# Shaping a minibinder around a tyrosine on a Hibiscus protein

A tyrosine lay at the centre of the binding site, on a helical surface that mixed nonpolar and acidic side chains. It belonged to the target, a Hibiscus protein annotated as a serine/threonine specific protein phosphatases domain-containing protein.

Target sequence, possibly a single domain: MPSPTHLVSILTILFLSPPLVSADKKLVVKVCNDDAIKDHEECVKTLSDAKSMAAKNVNQLVGVAMKEGAAKAKETLNFIEEMMKKPNSPAALTALKTCAKVYRYCIDEFKMVGPELKEDAMSANYDVALISPEVENCVKALQAAKLFIPELVKGNHELYYYASLGYGMTVKLS

Starting minibinder, 75 residues: MPRPLPTEEIRAADKAILRRLRDAPPDALDYFREYLRARLEGRDVEEFAAALARAVGDPGRLVELIVEVREVASR

Predicted structure:
Amino acid sequence: MPSPTHLVSILTILFLSPPLVSADKKLVVKVCNDDAIKDHEECVKTLSDAKSMAAKNVNQLVGVAMKEGAAKAKETLNFIEEMMKKPNSPAALTALKTCAKVYRYCIDEFKMVGPELKEDAMSANYDVALISPEVENCVKALQAAKLFIPELVKGNHELYYYASLGYGMTVKLS
Amino acid sequence: MPRPLPTEEIRAADKAILRRLRDAPPDALDYFREYLRARLEGRDVEEFAAALARAVGDPGRLVELIVEVREVASR
């Protein structure tokens, strides 16, 4: 009989062989390891969902990531709009209206990155770079009104994160 | 007060410059992207936008301006 040691060695070699990374997982790792990506580990975590793993090329992966950014932004916009329905001081309402305008812009821009990338990668990269400065307008409006709203702090961080991710994923495609 | 987005004219000019730089040495493209970042961050480089837009049709002049602006933007 093959010795128990021999069978273990064969199984150990097969088990120690690196698992085959699927084409979509190999793509995510390659994209997230690029030096244009600020946080490699967070990038992999973001792009490990089923839709991202189904992407077959960088353009599709960007489109999935940007749609996720738009969806997160929509959740926060819904929250802002619900807050605006409640009694607010004039200063608070002004800040919430500014943030709602910012979020509508960011949602539209995130949604357009994928389609725009197919036509002109430099235009897509340029346009996604406009998101973070626009988010700063919401941040400053909240500061001016002396409003601390944890859901907006989280939402603004998500906008910055997805904008930075979109920028890094597209900057070398042109 | 909120900092406005670049106007449509400025954005169109920026994209035209990027396309012009596609075939230029990579340093010129990198320098122009540094300028764009500086302008979006509110650094004192906005005065160069009109000169850069006027230089789109003159690749040699465009590269010279980008090198000059990069020195300012790196401060």

In the starting design, binder residues R11, D14, K15 and L18 of helix 1, with L36 of helix 2, surrounded this tyrosine, target Y126. All structures were computed, and so was every gain, loss or lack of change in binding; nothing was measured. Each variant was made from the best design so far, called the template, and compared with it. Mutations always refer to the binder.

## Helix 1 and the N-terminal loop

The first variant, R22I, replaced a helix 1 arginine that rested against target M122. The predicted effect was strongly negative, and the binder could no longer be placed reliably on the target. With target D120 nearby, this position probably suited a long, positively charged side chain better than a branched hydrocarbon.

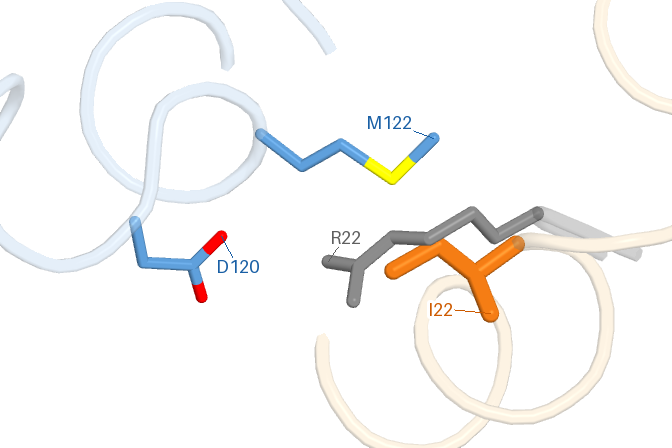
R22I overlaid on the template's pose near target D120 and M122, with the old side chain gray, the new one orange and target residues blue. Dashes in these pictures mark polar contacts in a single prediction; a bond that most other predictions lack is treated as absent in the text.

P2H+R22K changed the same arginine along with a loop proline that touched target N137. Affinity was expected to stay about the same, so the template was kept. H2 added a hydrogen bond to N137, and K22 still lay against M122. Lysine retains the charge and much of the reach of arginine, which may explain why it was tolerated.

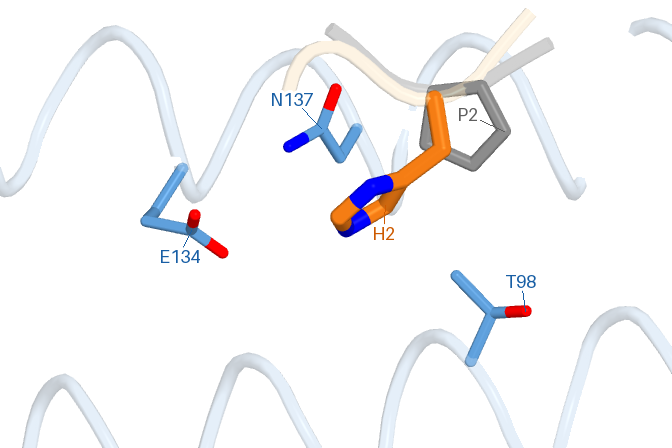
P2H beside target T98, E134 and N137.

A16E put an acid at a helix 1 position that had no stable contact with the target. Its predicted effect was neutral, and it was not adopted. E16 found no partner either. The neighbouring binder K15 lost its salt bridge to target E116, suggesting that this particular bridge was dispensable.

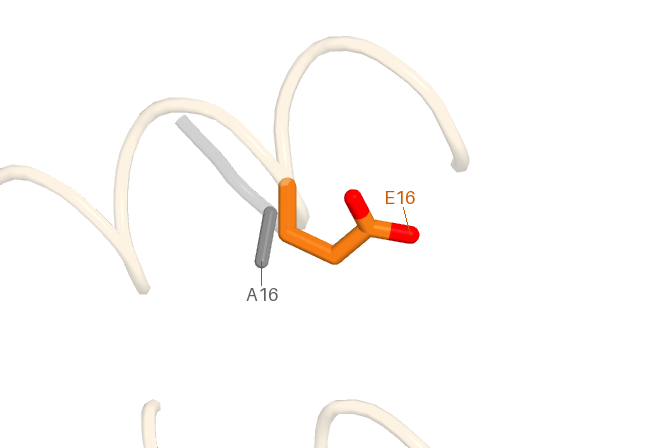
A16E, with no target residue close enough to draw.

P2V+D14Q+L40A altered three contact points: P2 met target N137, D14 hydrogen-bonded to target Y126, and L40 covered target L130 and P133. Together the mutations were expected to reduce affinity sharply. No dependable model of the complex emerged. Losing the charged hydrogen-bond acceptor beside Y126 was a plausible cause, although the three effects could not be separated.

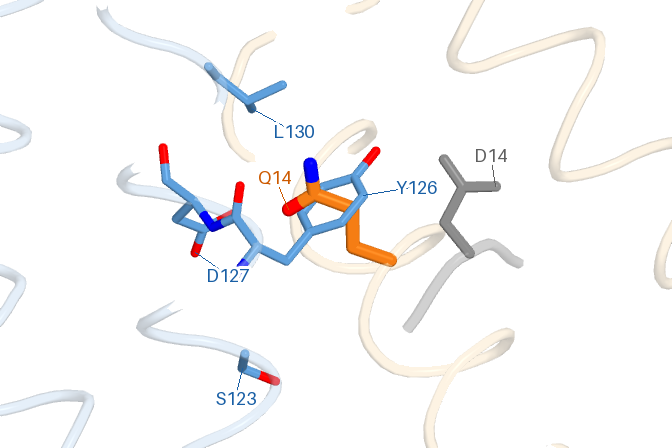
D14Q overlaid on the template's pose, with target S123, Y126, D127 and L130.

## Helix 4 and the surface around target Y126

In M1V+Y31A+E64Q, none of the original residues, at the N-terminus and in helices 2 and 4, had steadily touched the target. The predicted effect was large and positive, and this variant became the template.

The binder shifted, and Q64 lay against target Y167 and hydrogen-bonded to it. Binder R3 gained a hydrogen bond to the backbone of target P133 and a salt bridge to target E134, while binder P6, L29 and R33 gave up contacts. A neutral amide may have approached this acidic surface more easily than glutamate, but removing the bulky Y31 could also have allowed the shift.

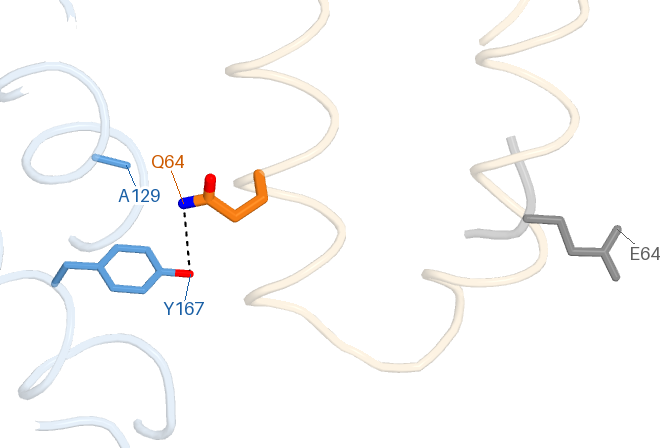
E64Q near target A129 and Y167, with the old binder overlaid on the new pose.

R11M+D14V+R22A removed three charges from helix 1. In the template, R11 formed salt bridges with target E109 and D127, D14 bonded to target Y126, and R22 paired with target D120 while touching M122. A steep reduction in affinity was expected, and the bound arrangement became uncertain. Nonpolar replacements could make none of those polar links, which probably mattered collectively.

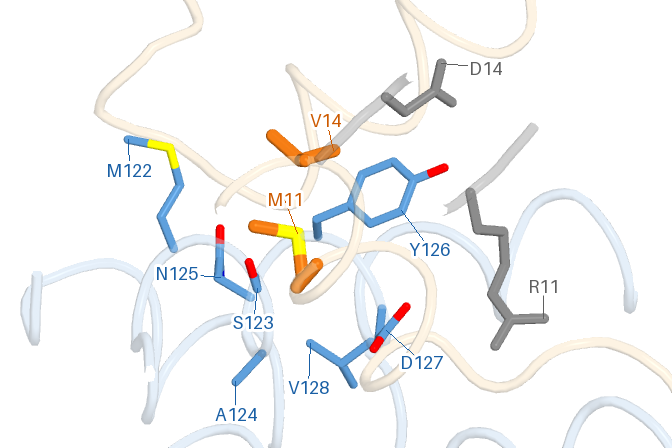
R11M and D14V overlaid on the template's pose, along target M122 through V128.

E71V replaced a helix 4 glutamate that only grazed target P133. This mutation was expected to enhance affinity and was carried forward. V71 settled onto P133, binder V67 reached target A129, and binder P6 regained target L130, although R11 lost its bridge to target D127. A compact hydrocarbon was likely a better partner than a carboxylate for the nonpolar proline ring.

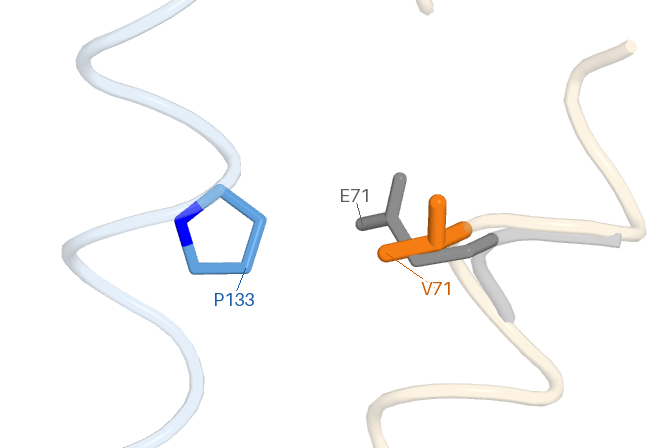
E71V next to target P133.

One helical turn away, V67R exchanged the valine lying on target A129 for arginine. The predicted effect was strongly negative. R67 still touched A129, but binder P2 lost target T98, and R3 lost its bonds to target P133 and E134. The larger, charged side chain may have fitted poorly between the helices and disturbed the seating of the loop.

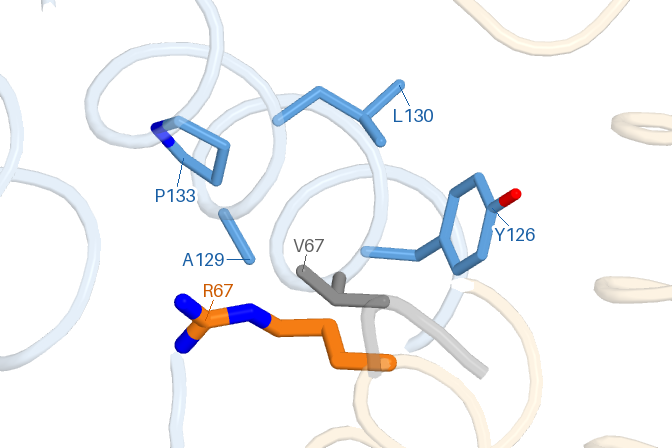
V67R among target Y126, A129, L130 and P133.

## The edge around target E134

P2I+A13L+R70Q changed a proline touching target T98 and N137, an alanine with no lasting contact, and an arginine that lay on target L130 and paired with E134. The combination was expected to reduce affinity greatly. It gave no trustworthy bound structure, so the loss could not be traced to any one mutation.

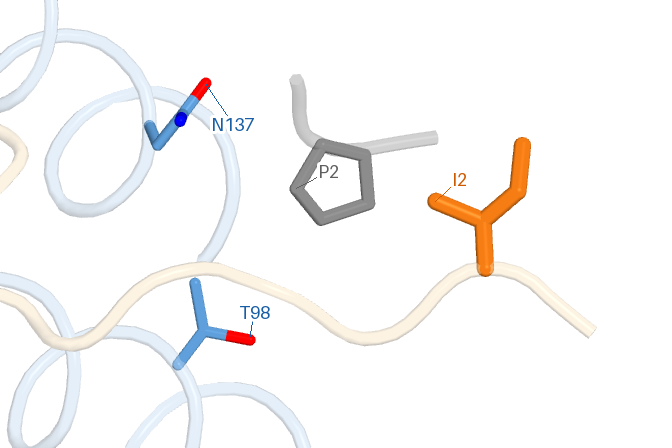
P2I overlaid on the template's pose, near target T98 and N137.

P4K+R70Y replaced the same arginine and a loop proline that brushed target E134. Here the predicted effect was large and negative. Neither new residue held a contact, and the binder moved, pulling P2 off the target and bringing R3 near the like charge of target K140. A rigid ring may have been unable to lie along L130 as arginine had, or losing the proline may have loosened the loop.

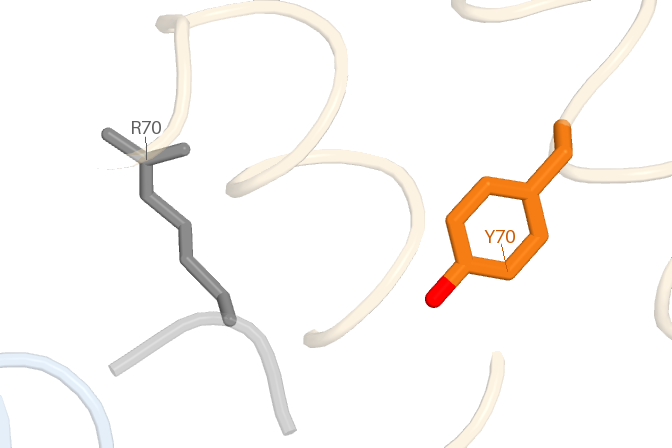
R70Y with the old binder overlaid on the new pose and no target residue close enough to draw.

R3E+D14L reversed the charge of the arginine that bonded to target P133, E134 and N137, and removed the aspartate bonded to target Y126. Predicted affinity fell sharply, and no reliable placement was found. E3 would probably repel E134, and a leucine side chain cannot accept a hydrogen bond from tyrosine, so either mutation could have contributed.

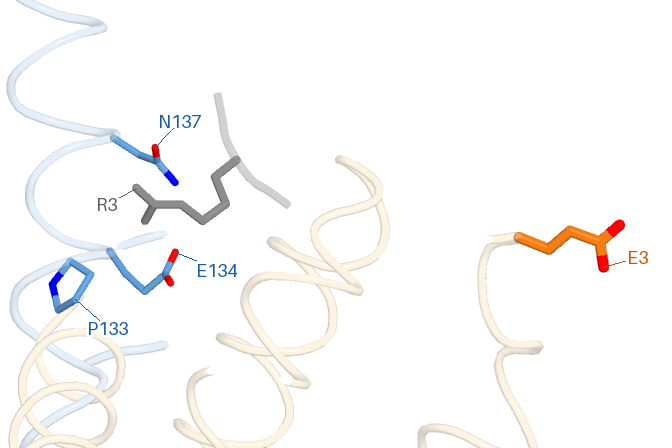
R3E overlaid on the template's pose, facing target P133, E134 and N137.

## Nonpolar contacts across the interface

I66V trimmed one carbon from a helix 4 residue resting on target Y126. The predicted effect was neutral, and the template kept its isoleucine. V66 made only marginal contact with the ring, but binder V67 now touched target Y126 and L130, perhaps making up the difference.

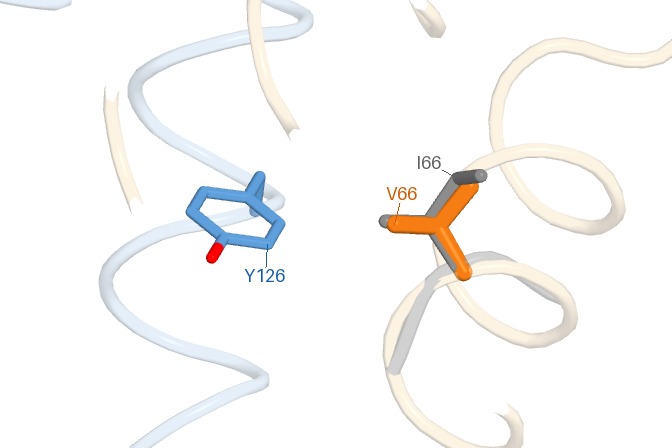
I66V beside target Y126.

L5F+V71E enlarged a loop leucine nestled among target K101, Y105 and E134, and returned the valine on target P133 to glutamate. The pair was expected to reduce affinity. F5 additionally reached target V102 and E71 still touched P133, but binder R3 and P6 lost contacts. Since valine had already outperformed glutamate at position 71, the reversal probably explained at least part of the decline, leaving the effect of phenylalanine unclear.

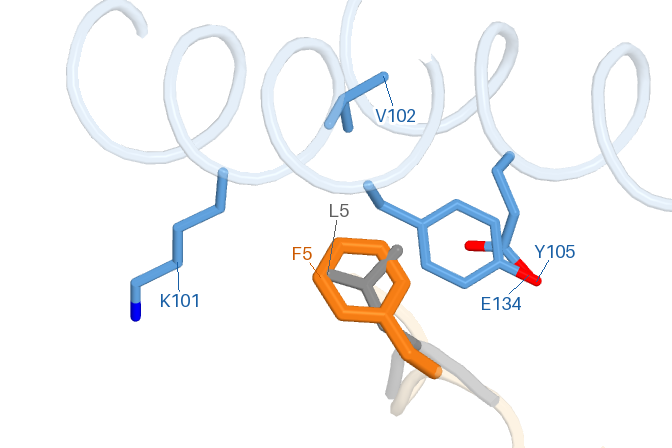
L5F among target K101, V102, Y105 and E134.

R22L+L62I+I66T altered the arginine on target D120 and M122, a leucine without a steady target partner, and the isoleucine on target Y126. A strongly negative effect was predicted. L22 kept M122 but lacked the salt bridge, T66 left Y126, and the binder shifted so that its helix 2 residues R33 and L36 met the target. The result echoed R22I and again suggested a need for positive charge at position 22, though the other mutations may have shared responsibility.

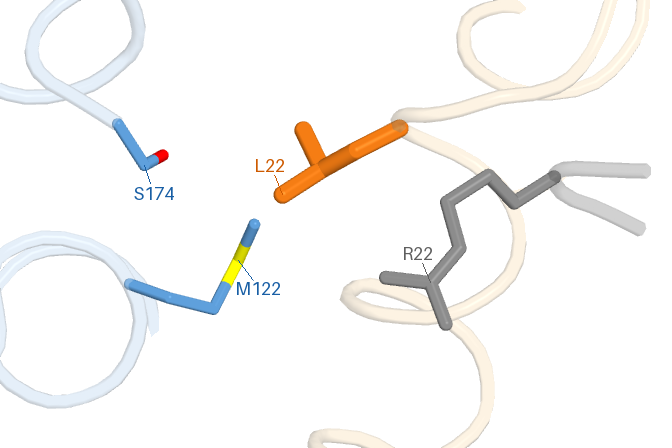
R22L near target M122 and S174, with the old binder overlaid on the new pose.

## Helix 1 and the scaffold behind the interface

I10D+D44E changed a helix 1 isoleucine that skimmed target Y126 and a helix 3 aspartate with no stable target contact. The predicted effect was positive, and both mutations entered the template.

Neither new residue gained a contact. Elsewhere, the backbone of binder P6 hydrogen-bonded to target Y105 and V67 spread onto target Y126 and L130, while R70 lost its apparently nonessential bridge to target E134. The benefit seemed indirect, as contacts at the mutated positions did not explain it.

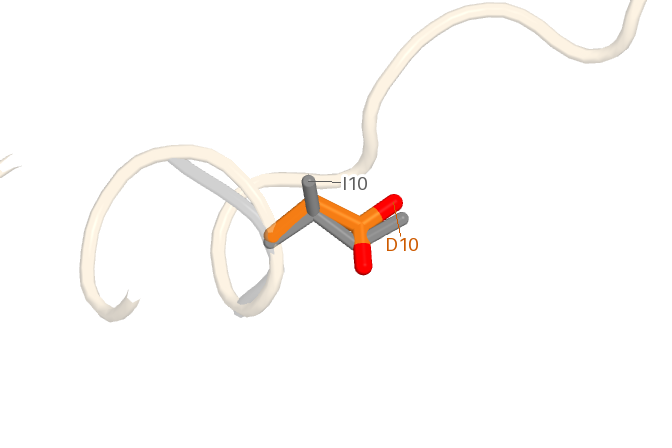
I10D, with no target residue near enough to show.

D10E+K15Q lengthened the new aspartate at the fringe of target Y126 and neutralised a lysine that bridged target E116 and D127 while touching S123 and Y126. This variant was expected to reduce affinity severely. Q15 kept Y126 and hydrogen-bonded to D127, but both salt bridges were gone. E10 had no steady contact, and binder P6 and R11 lost interactions. An amide was probably a poor substitute for a positive charge between two acids.

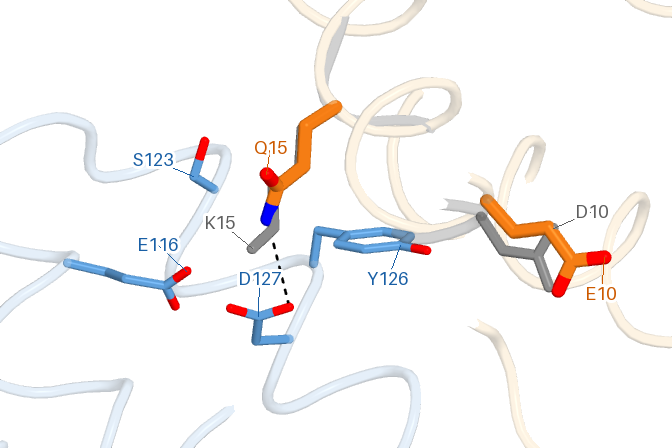
K15Q and D10E with target E116, S123, Y126 and D127.

K15G removed that lysine side chain and changed nothing else. Its predicted effect was negative, though less so than that of the preceding pair. G15 made no stable contact, binder P6 lost its bond to target Y105, and binder I66 left target Y126. Lost charge, lost packing and glycine's weak helix preference could all have contributed. The milder result implied that losing lysine did not fully account for D10E+K15Q.

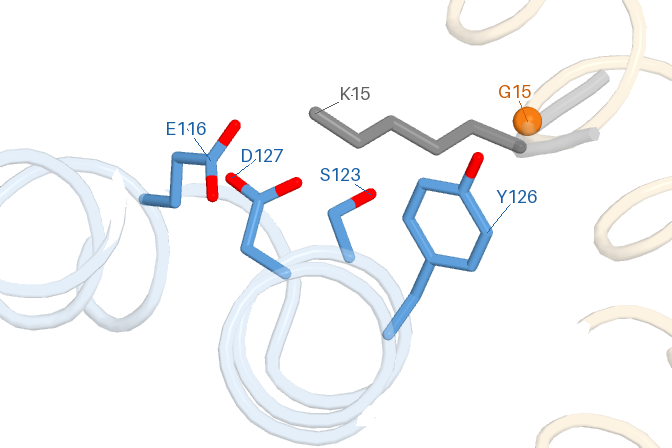
K15G with target E116, S123, Y126 and D127.

F48L shrank a helix 3 phenylalanine that had no regular contact with the target. It was expected to reduce affinity by a wide margin. L48 also stayed clear of the target, yet the binder moved: its P2, R3 and P6 lost interactions as R33 and L36 gained them. F48 may have braced the fold that held the binding surfaces in register.

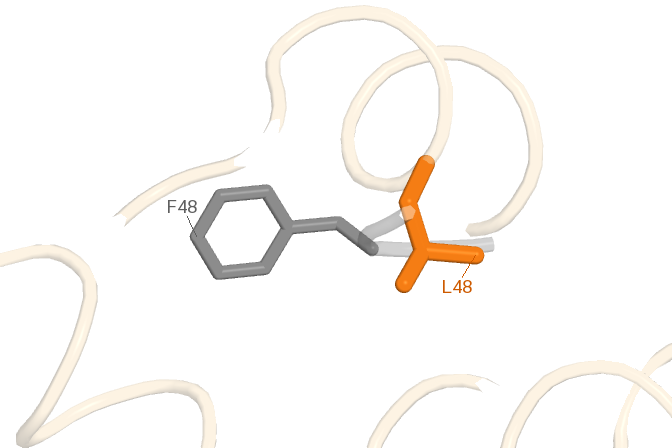
F48L, with no target residue within drawing range.

## The interface as a whole

The best design carried M1V+I10D+Y31A+D44E+E64Q+E71V. Relative to the start, the predicted effect was strongly positive, and the interface was modelled with confidence.

Final sequence: VPRPLPTEEDRAADKAILRRLRDAPPDALDAFREYLRARLEGREVEEFAAALARAVGDPGRLVQLIVEVRVVASR

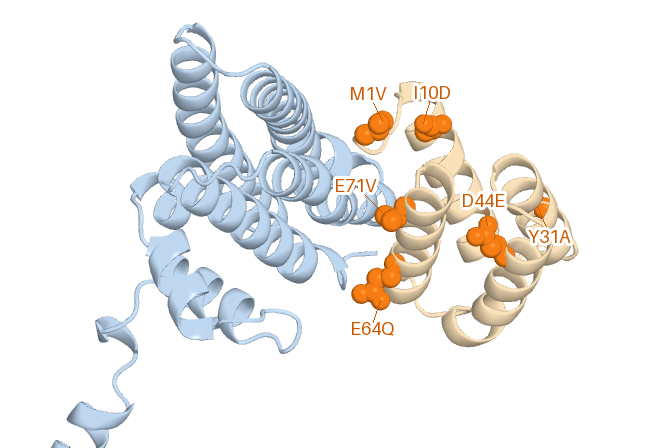
The final complex, with the target pale blue, the binder pale orange and side chains that differ from the start shown as orange spheres.

The predictions favored enclosing target Y126 between two binder helices. Helix 1 supplied a hydrogen-bonding aspartate at position 14 and packing from R11 and L18. It also placed long, positive side chains opposite the target's acids, with K15 facing E116 and D127, and R22 facing D120.

On helix 4, they favored compact nonpolar residues at positions 63, 66, 67 and 71, covering the target from Y126 to P133, with Q64 bonding to target Y167 and R70 lying along target L130. In the binder's N-terminal loop, P2, R3, L5 and P6 held the edge around target T98, Y105 and P133 to N137.

The changes to avoid, by these predictions, were loss of positive charge at position 15 or 22, arginine at 67, glutamate at 71 and leucine in place of the scaffold residue F48. Replacing D14 or R70 also looked risky, although each was changed only alongside other mutations.